# Fitting a nanobody to the toxin RelE

How can one binder satisfy greasy side chains, charged groups and bare backbone at once? This site on the addiction module toxin RelE from Bacillota presents all three, spread over a helix, neighboring strands and their loops. Covering nonpolar surface tends to pay, but any polar group stripped of water needs a new partner.

Target sequence: MVKIANKFDSSNPLTKEMNELVNKFIAGNSNPGVGSKHLFNGVYELRSRNGARVYYRMVDDTMEILGKSDKNTQQKVIDILMKMYD

Starting nanobody: QVQLVESGGRLVQTGGSLRLSCAASGDTFSIVVVGWFRQAPGKEREFVAAIFWSSGSTYYADSVAGRFTISRDNAKNTVALQMNSLKPEDTAIYYCAAWVRLSEYTLKLYWGQGTQVTVSS

The two are predicted to dock like this:
Amino acid sequence: MVKIANKFDSSNPLTKEMNELVNKFIAGNSNPGVGSKHLFNGVYELRSRNGARVYYRMVDDTMEILGKSDKNTQQKVIDILMKMYD
Amino acid sequence: QVQLVESGGRLVQTGGSLRLSCAASGDTFSIVVVGWFRQAPGKEREFVAAIFWSSGSTYYADSVAGRFTISRDNAKNTVALQMNSLKPEDTAIYYCAAWVRLSEYTLKLYWGQGTQVTVSS
């Protein structure tokens, strides 16, 4: 698991955001590009209803949640992910 | 690991009803959501219905809303799809699928082998 996934909510699992992400994947026929914004190198950003941004990638049929941000921390988290996965 | 086995697909007349079942086995405590997808010949696989394992919340594609009902059997690790008012365009292989939590931040999608539904005119 990538360390930055816990940076902004280390004591609370991403259950609500995870359910919303899975629901969007189901609605999009399990295609990770539907309902999400592609950032770079297969990394996607999902904006949840509560204003959080969840970052993930798909490796075959496996979803990996890479991190979470709010509007104010979005660019900082994206910069970190770009350094790790670009 | 989770295994999914669909059953109940068969030939039915237009306007008829059919009930599909998906039996889950293995590490079923980690299931997050189970859904049904379908694929007609020459078409892409499409979403039909889903039910979240813990909450019981359900979701349906517009093309089946009001005709199909997804439910979970309280006594077993099974999910059912009740299909009413069937139309020829519902003809497809129906697949059960599940998102399963592998870790705090990792989910895996598992598929069943499919069951054929044929709706004659």

Every structure and outcome here is computed by a predictive model, and no binding has been measured. Residues are numbered sequentially along each chain, not by an antibody scheme. Each mutant is compared with the parent, the best design up to that point.

## 1. Y59L+T106H+L107D

What follows from leucine in the CDR2 loop, with histidine and aspartate in CDR3?

Result: Predicted binding is far weaker. The parent's Leu107 lies against target Met18 and Met63, where a charge would plausibly be costly. The mutant cannot be placed reliably, however, and no single mutation can be blamed.

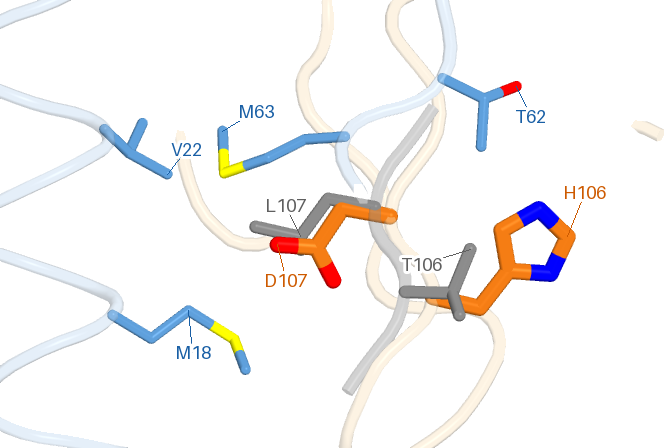
L107D and T106H are overlaid on the parent's pose, old side chains gray and new orange, with target Met18, Val22, Thr62 and Met63 blue. Each close-up shows one of several predicted models, with close polar atoms joined by dashes; only those that persist from model to model count as bonds in the text.

## 2. V33T+T106F

How does a hydroxyl in CDR1 combine with an aromatic ring in CDR3?

Result: The calculation favors this mutant, which becomes the parent. Thr106 only grazes the target, whereas Phe106 rests on target Thr62 and Glu64, and Leu107 now reaches target Ile65. This added packing may outweigh what is surrendered with Val33, which covers target Val22 and Ile26.

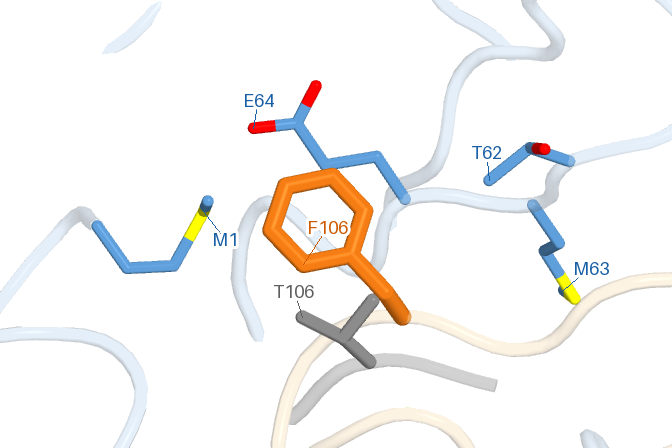
T106F is shown with target Thr62, Met63 and Glu64.

## 3. Y59I+Y105M+L107Q

What if two tyrosines lose their rings and a leucine becomes an amide?

Result: Affinity is expected to fall sharply. The mutations remove the Tyr105 side chain, which hydrogen-bonds to target Asn6, and put a polar group where Leu107 meets target Met63 and Ile65. Either could matter, but the mutant's binding position is too uncertain to tell.

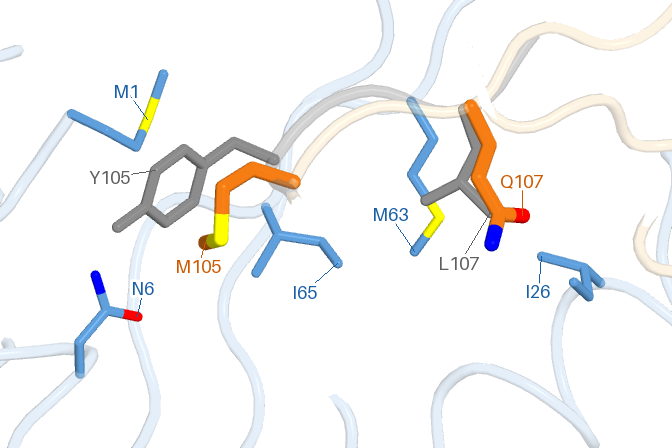
Y105M and L107Q are overlaid on the parent's pose near target Asn6, Met63 and Ile65.

## 4. F52E+Y105L+F106T

What does replacing three aromatic residues across CDR2 and CDR3 do?

Result: Predicted binding is about the same, and the parent stays. Glu52 loosens contact with target Asn23, and Thr106 gives up the ring's hold on target Thr62 and Glu64. In possible compensation, Leu105 settles against target Ile65 and Tyr59 against target Ala27.

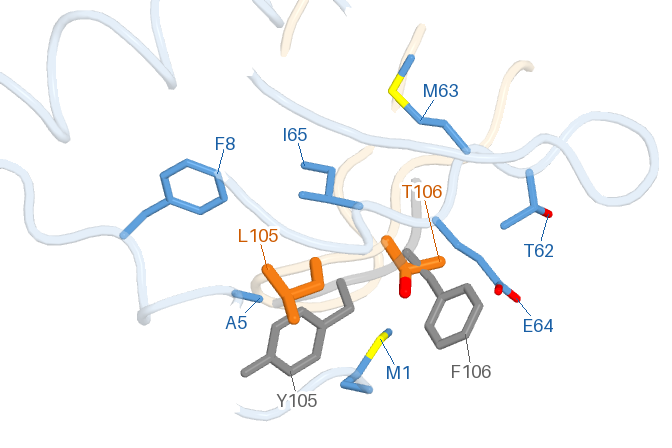
Y105L and F106T appear beside target Met1 and Thr62 through Ile65.

## 5. Y105D

How does a short acid compare with tyrosine at this CDR3 position?

Result: Predicted binding is stronger, and Asp105 is carried forward. It trades a hydrogen bond to target Asn6 for one to the backbone of target Met1, keeping the main-chain pairing with target Ile65. Glu104 also gains contact with target Met1, and Trp99 with target Met58. A compact hydrogen-bond acceptor may let the loop sit more snugly.

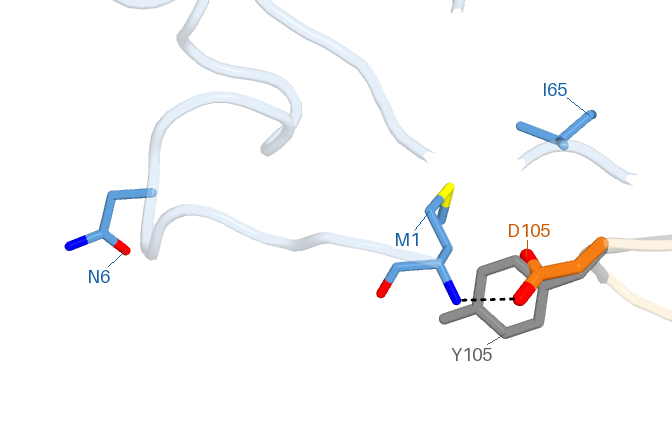
Y105D is shown with target Met1, Asn6 and Ile65.

## 6. D105G+L107F+L109P

How does CDR3 respond to glycine, phenylalanine and proline together?

Result: The calculation disfavors the combination. Phe107 reaches target Val22 and Ile26, and Lys108 forms a salt bridge to target Asp61. But Gly105 lets go of target Met1, and Trp99 of target Met58 and Met63. Pro109, which has no amide hydrogen, also loses the backbone bond to target Asp61. The losses apparently dominate.

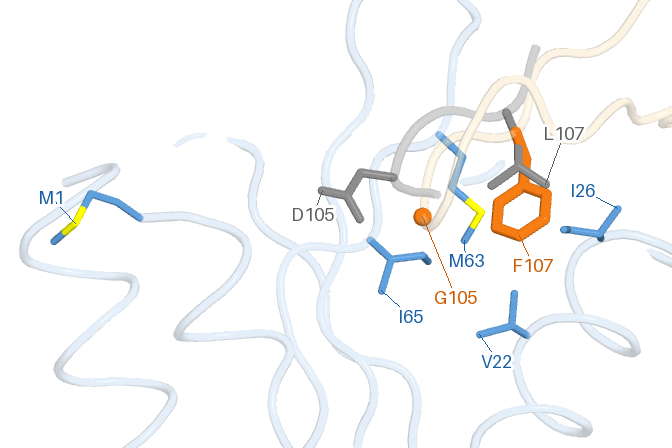
L107F and D105G appear with target Met1, Val22, Ile26, Met63 and Ile65.

## 7. F52L+F106M+L109F

What happens when three hydrophobic residues change shape?

Result: This mutant is expected to reduce affinity. Leu52 keeps target Asn23 but loses target Ala27, as does framework Phe47. Met106 touches target Thr62 in place of Glu64. New contacts, from Phe109 to target Ser30 and Trp99 to the backbone of target Asn29, seem insufficient to compensate.

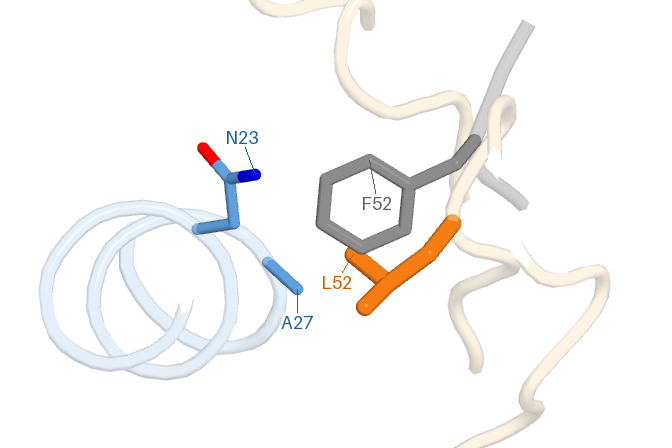
F52L is shown beside target Asn23 and Ala27.

## 8. D105Y+K108P

What if tyrosine returns to CDR3 alongside a proline?

Result: The pair is strongly disfavored by the calculation, and no dependable bound arrangement emerges. Restoring Tyr105 undoes an earlier gain. Lys108 only brushes target Asp61 and Thr62, but it lies between two residues that bond to the target backbone, so proline might distort that stretch.

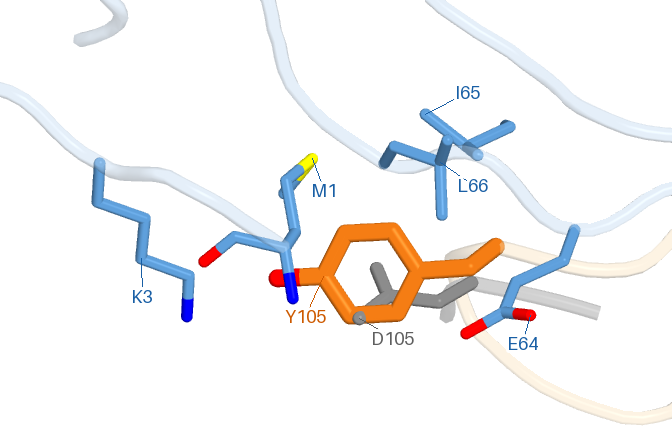
D105Y is overlaid on the parent's pose near target Met1, Lys3, Glu64 and Ile65.

## 9. D105Q+F106L+L109N

How do two amides and a leucine fare in CDR3?

Result: Predicted binding is weaker. The backbone bonds to target Ile65 and Asp61 survive, and Leu106 covers target Thr62 and Glu64. Gln105 still touches target Met1 but lacks aspartate's hydrogen bond, which is one possible cause.

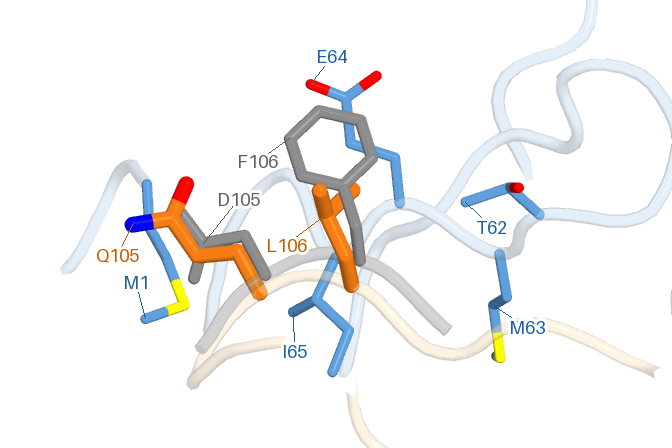
D105Q and F106L appear with target Met1, Thr62, Glu64 and Ile65.

## 10. W99Y

Does ring size matter at the start of CDR3?

Result: Tyrosine is expected to reduce affinity. Trp99 spans target Ile26, Met58 and Met63 and hydrogen-bonds to the backbone of that isoleucine. Tyr99 retains only the packing against Ile26. With just one mutation involved, a fair inference is that the larger indole bridges helix and strands better.

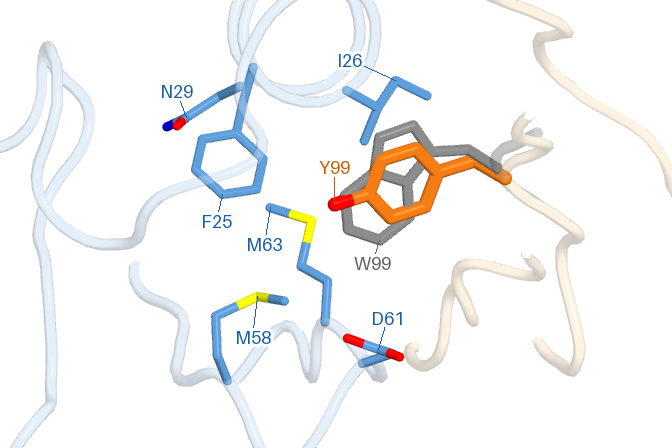
W99Y is shown among target Ile26, Met58, Asp61 and Met63.

## 11. D105G

What does removing this side chain do on its own?

Result: The calculation disfavors it. Gly105 preserves the main-chain bond to target Ile65 but loses both the packing and the hydrogen bond at target Met1. Those contacts probably help in this parent, though glycine's flexibility could also carry a cost.

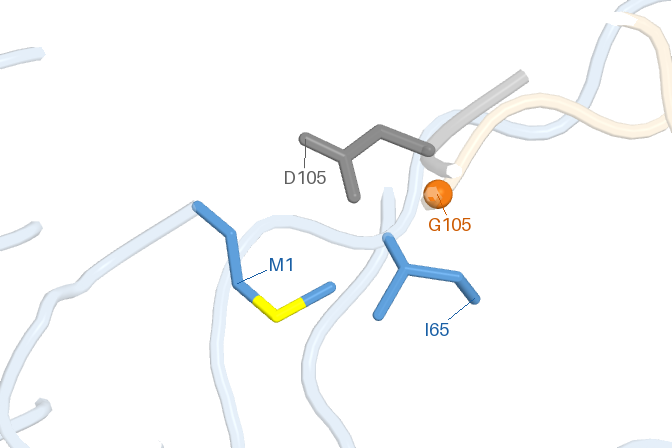
D105G is shown with target Met1 and Ile65.

## 12. F52Q+D105L+L109R

What if CDR2 gains an amide while CDR3 drops an acid and adds a base?

Result: Expected affinity hardly moves, so the parent is kept. Gln52 merely skims target Asn23 and Ala27, and Leu105 loses target Met1. Arg109 adds a salt bridge to target Asp61 on top of the existing backbone bond, which may balance those losses.

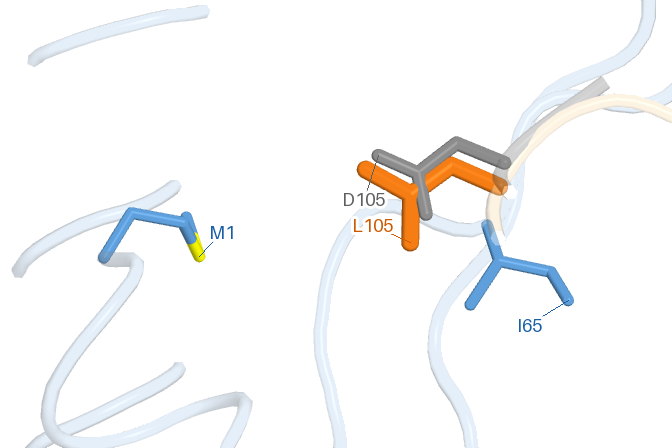
D105L appears beside target Met1 and Ile65.

## 13. V32Y+T33Y+Y59H

How do two tyrosines in CDR1 and a histidine in CDR2 affect the fit?

Result: Predicted binding is much weaker. Both tyrosines keep contact with target Ile26 and add hydrogen bonds, Tyr32 to target Asn23 and Tyr33 to the backbone of target Ile26 and Ala27. His59 makes no lasting contact, and Ala50 loses target Ala27. These contacts do not explain so large a drop, though crowding is possible.

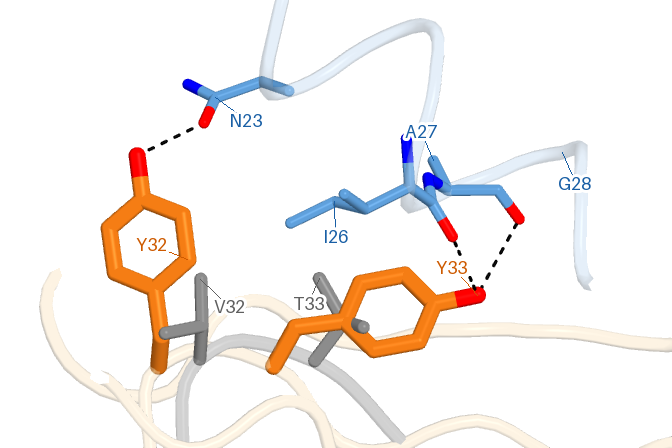
T33Y and V32Y appear with target Asn23, Ile26, Ala27 and Gly28.

## 14. D105S+L107Y+L109R

What comes of serine, tyrosine and arginine at alternating CDR3 positions?

Result: The set is expected to enhance affinity and becomes the parent. Tyr107 reaches target Val22 and Ile26 while still touching target Ile65, and Arg109 forms a salt bridge with target Asp61. All three positions keep their backbone bonds. Ser105 gives up target Met1, so that contact appears dispensable when others are gained.

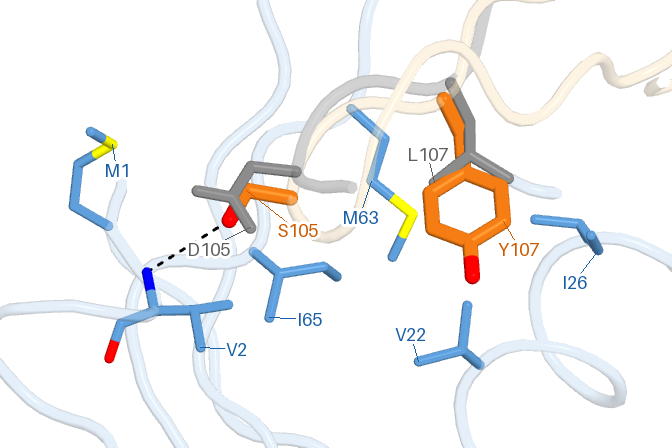
L107Y and D105S are shown with target Met1, Val22, Ile26, Met63 and Ile65.

## 15. A50G+I51L+F52E

What does rewriting three consecutive CDR2 residues do?

Result: Predicted binding is stronger, and all three mutations are kept. Glu52 lies along target Asn23 and Lys24, Tyr59 also meets that lysine, and Gly50 and Leu51 only graze target Ala27. Trp99 exchanges its hydrogen bond to target Ile26 for contact with target Asp61. An acid near a lysine may help, although no salt bridge appears and Arg101 now approaches the like-charged target Lys68.

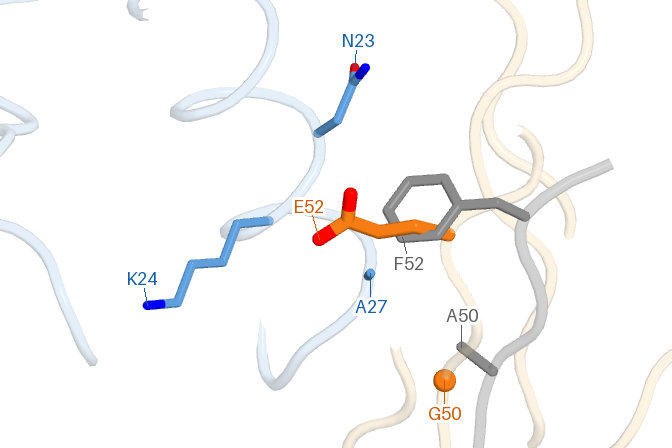
F52E and A50G appear beside target Asn23, Lys24 and Ala27.

## 16. G50D+S105G+Y107F

What if CDR2 takes another acid and CDR3 sheds two hydroxyls?

Result: The calculation heavily disfavors this mutant. Gly105 and Phe107 keep their predecessors' contacts. Asp50 presses against target Ala27, while Phe47, Glu52 and Tyr59 lose target Asn29, Asn23 and Lys24, respectively. That pattern suggests the aspartate disturbs its neighbors, but it is not tested alone.

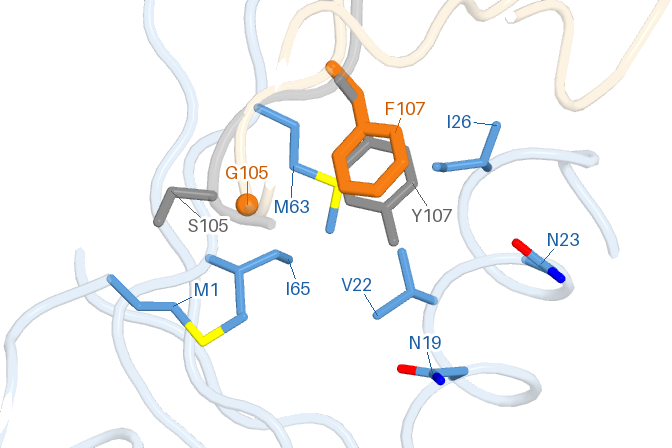
Y107F and S105G are shown with target Val22, Ile26, Met63 and Ile65.

## 17. T33S+Y59S+W99I

How does a smaller side chain in each CDR change things?

Result: A large loss of affinity is predicted. Ile99 retains target Ile26 but misses target Met58, Asp61 and Met63, and Ser59 lacks tyrosine's spread over target Lys24, Ala27 and Gly28. Both serines hydrogen-bond to the target backbone, which apparently cannot replace the lost packing.

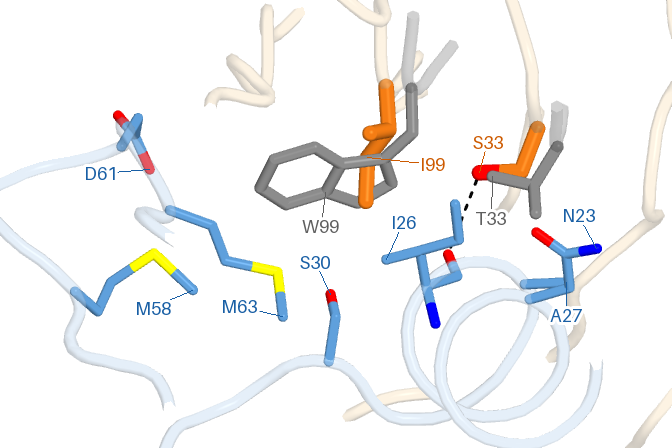
W99I and T33S appear with target Ile26, Ala27, Met58, Asp61 and Met63.

## 18. T33V+E52L+F106I

What about a branched hydrocarbon side chain in each CDR?

Result: Predicted binding is essentially unchanged, and the parent remains. Val33 still covers target Ile26 and Ala27, and Ile106 still meets target Glu64. Leu52 keeps target Asn23 but not Lys24. Largely preserved contacts probably account for the tie.

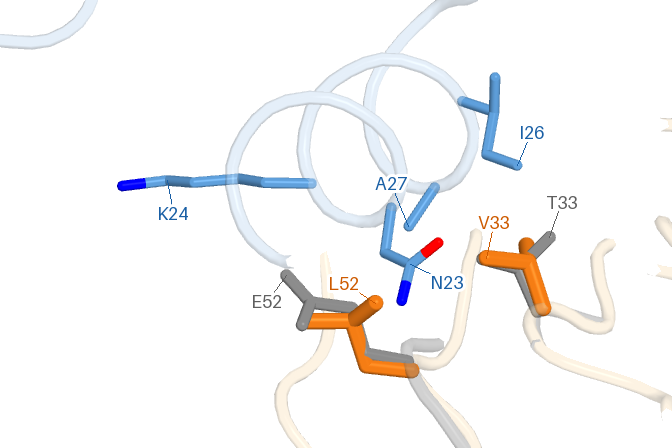
T33V and E52L are shown with target Asn23, Lys24, Ile26 and Ala27.

## 19. V32L+T33L+S105H

What is the effect of two leucines in CDR1 and a histidine in CDR3?

Result: These mutations are expected to reduce affinity greatly. Both leucines contact target Ile26, and His105 keeps the backbone bond to target Ile65. Elsewhere, Tyr59 loses target Lys24 and Trp99 loses target Asp61. As in mutant 13, extra CDR1 bulk may shift the binder, though the contacts explain little of the drop.

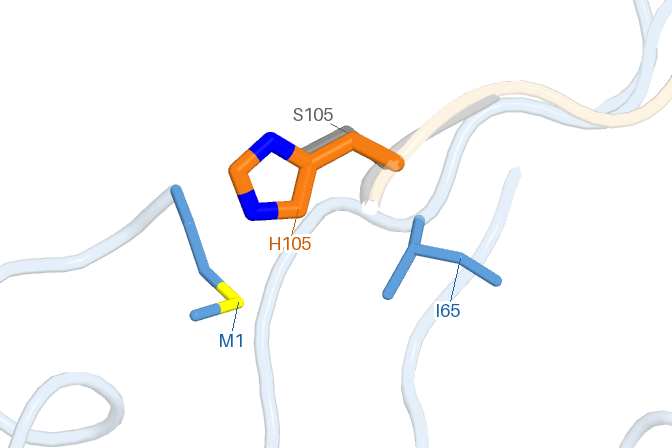
S105H appears beside target Met1 and Ile65.

## What this target wants

The best design is mutant 15, whose predicted binding is far stronger than the starting nanobody's and whose interface is modelled with confidence. It carries V33T+A50G+I51L+F52E+Y105S+T106F+L107Y+L109R.

Final sequence: QVQLVESGGRLVQTGGSLRLSCAASGDTFSIVTVGWFRQAPGKEREFVAGLEWSSGSTYYADSVAGRFTISRDNAKNTVALQMNSLKPEDTAIYYCAAWVRLSESFYKRYWGQGTQVTVSS

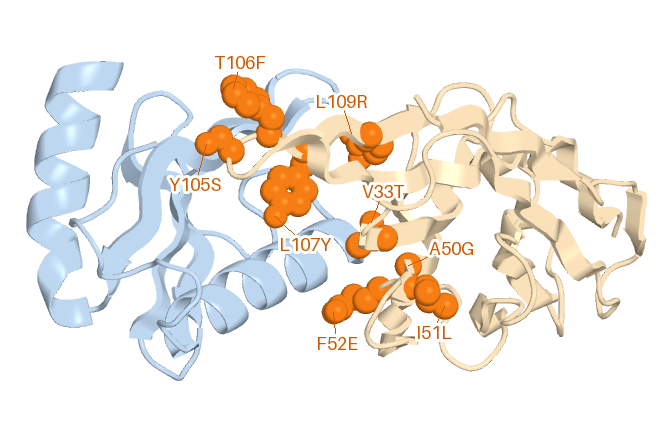
The final complex shows the target in pale blue, the binder in pale orange and the side chains changed from the start as orange spheres.

The predictions favor a CDR3 that pairs with the target's backbone, with binder positions 105, 107 and 109 bonding to target Ile65, Met63 and Asp61. On that scaffold they favor large rings, Trp99 and Tyr107, that link the target's helix to its strands. Complementary charges flank them: Arg109 pairs with target Asp61, which framework Trp111 also hydrogen-bonds, and Glu104 pairs with target Lys3 and Lys68. Tyr107 and Arg109 arrive together, so their separate worth is uncertain.

A small polar residue serves at 105, while 52 and 106 accept several chemistries. Near target Ile26 and Ala27, the favored designs keep binder positions 32, 33 and 50 small, with Phe47 and Tyr59 covering the end of the helix.

The calculations argue against shrinking Trp99. On the less direct evidence of combined mutations, they also discourage aspartate or glutamine at 107, proline at 108 or 109, an acid at 50 and extra bulk in CDR1, even when that bulk brings new hydrogen bonds.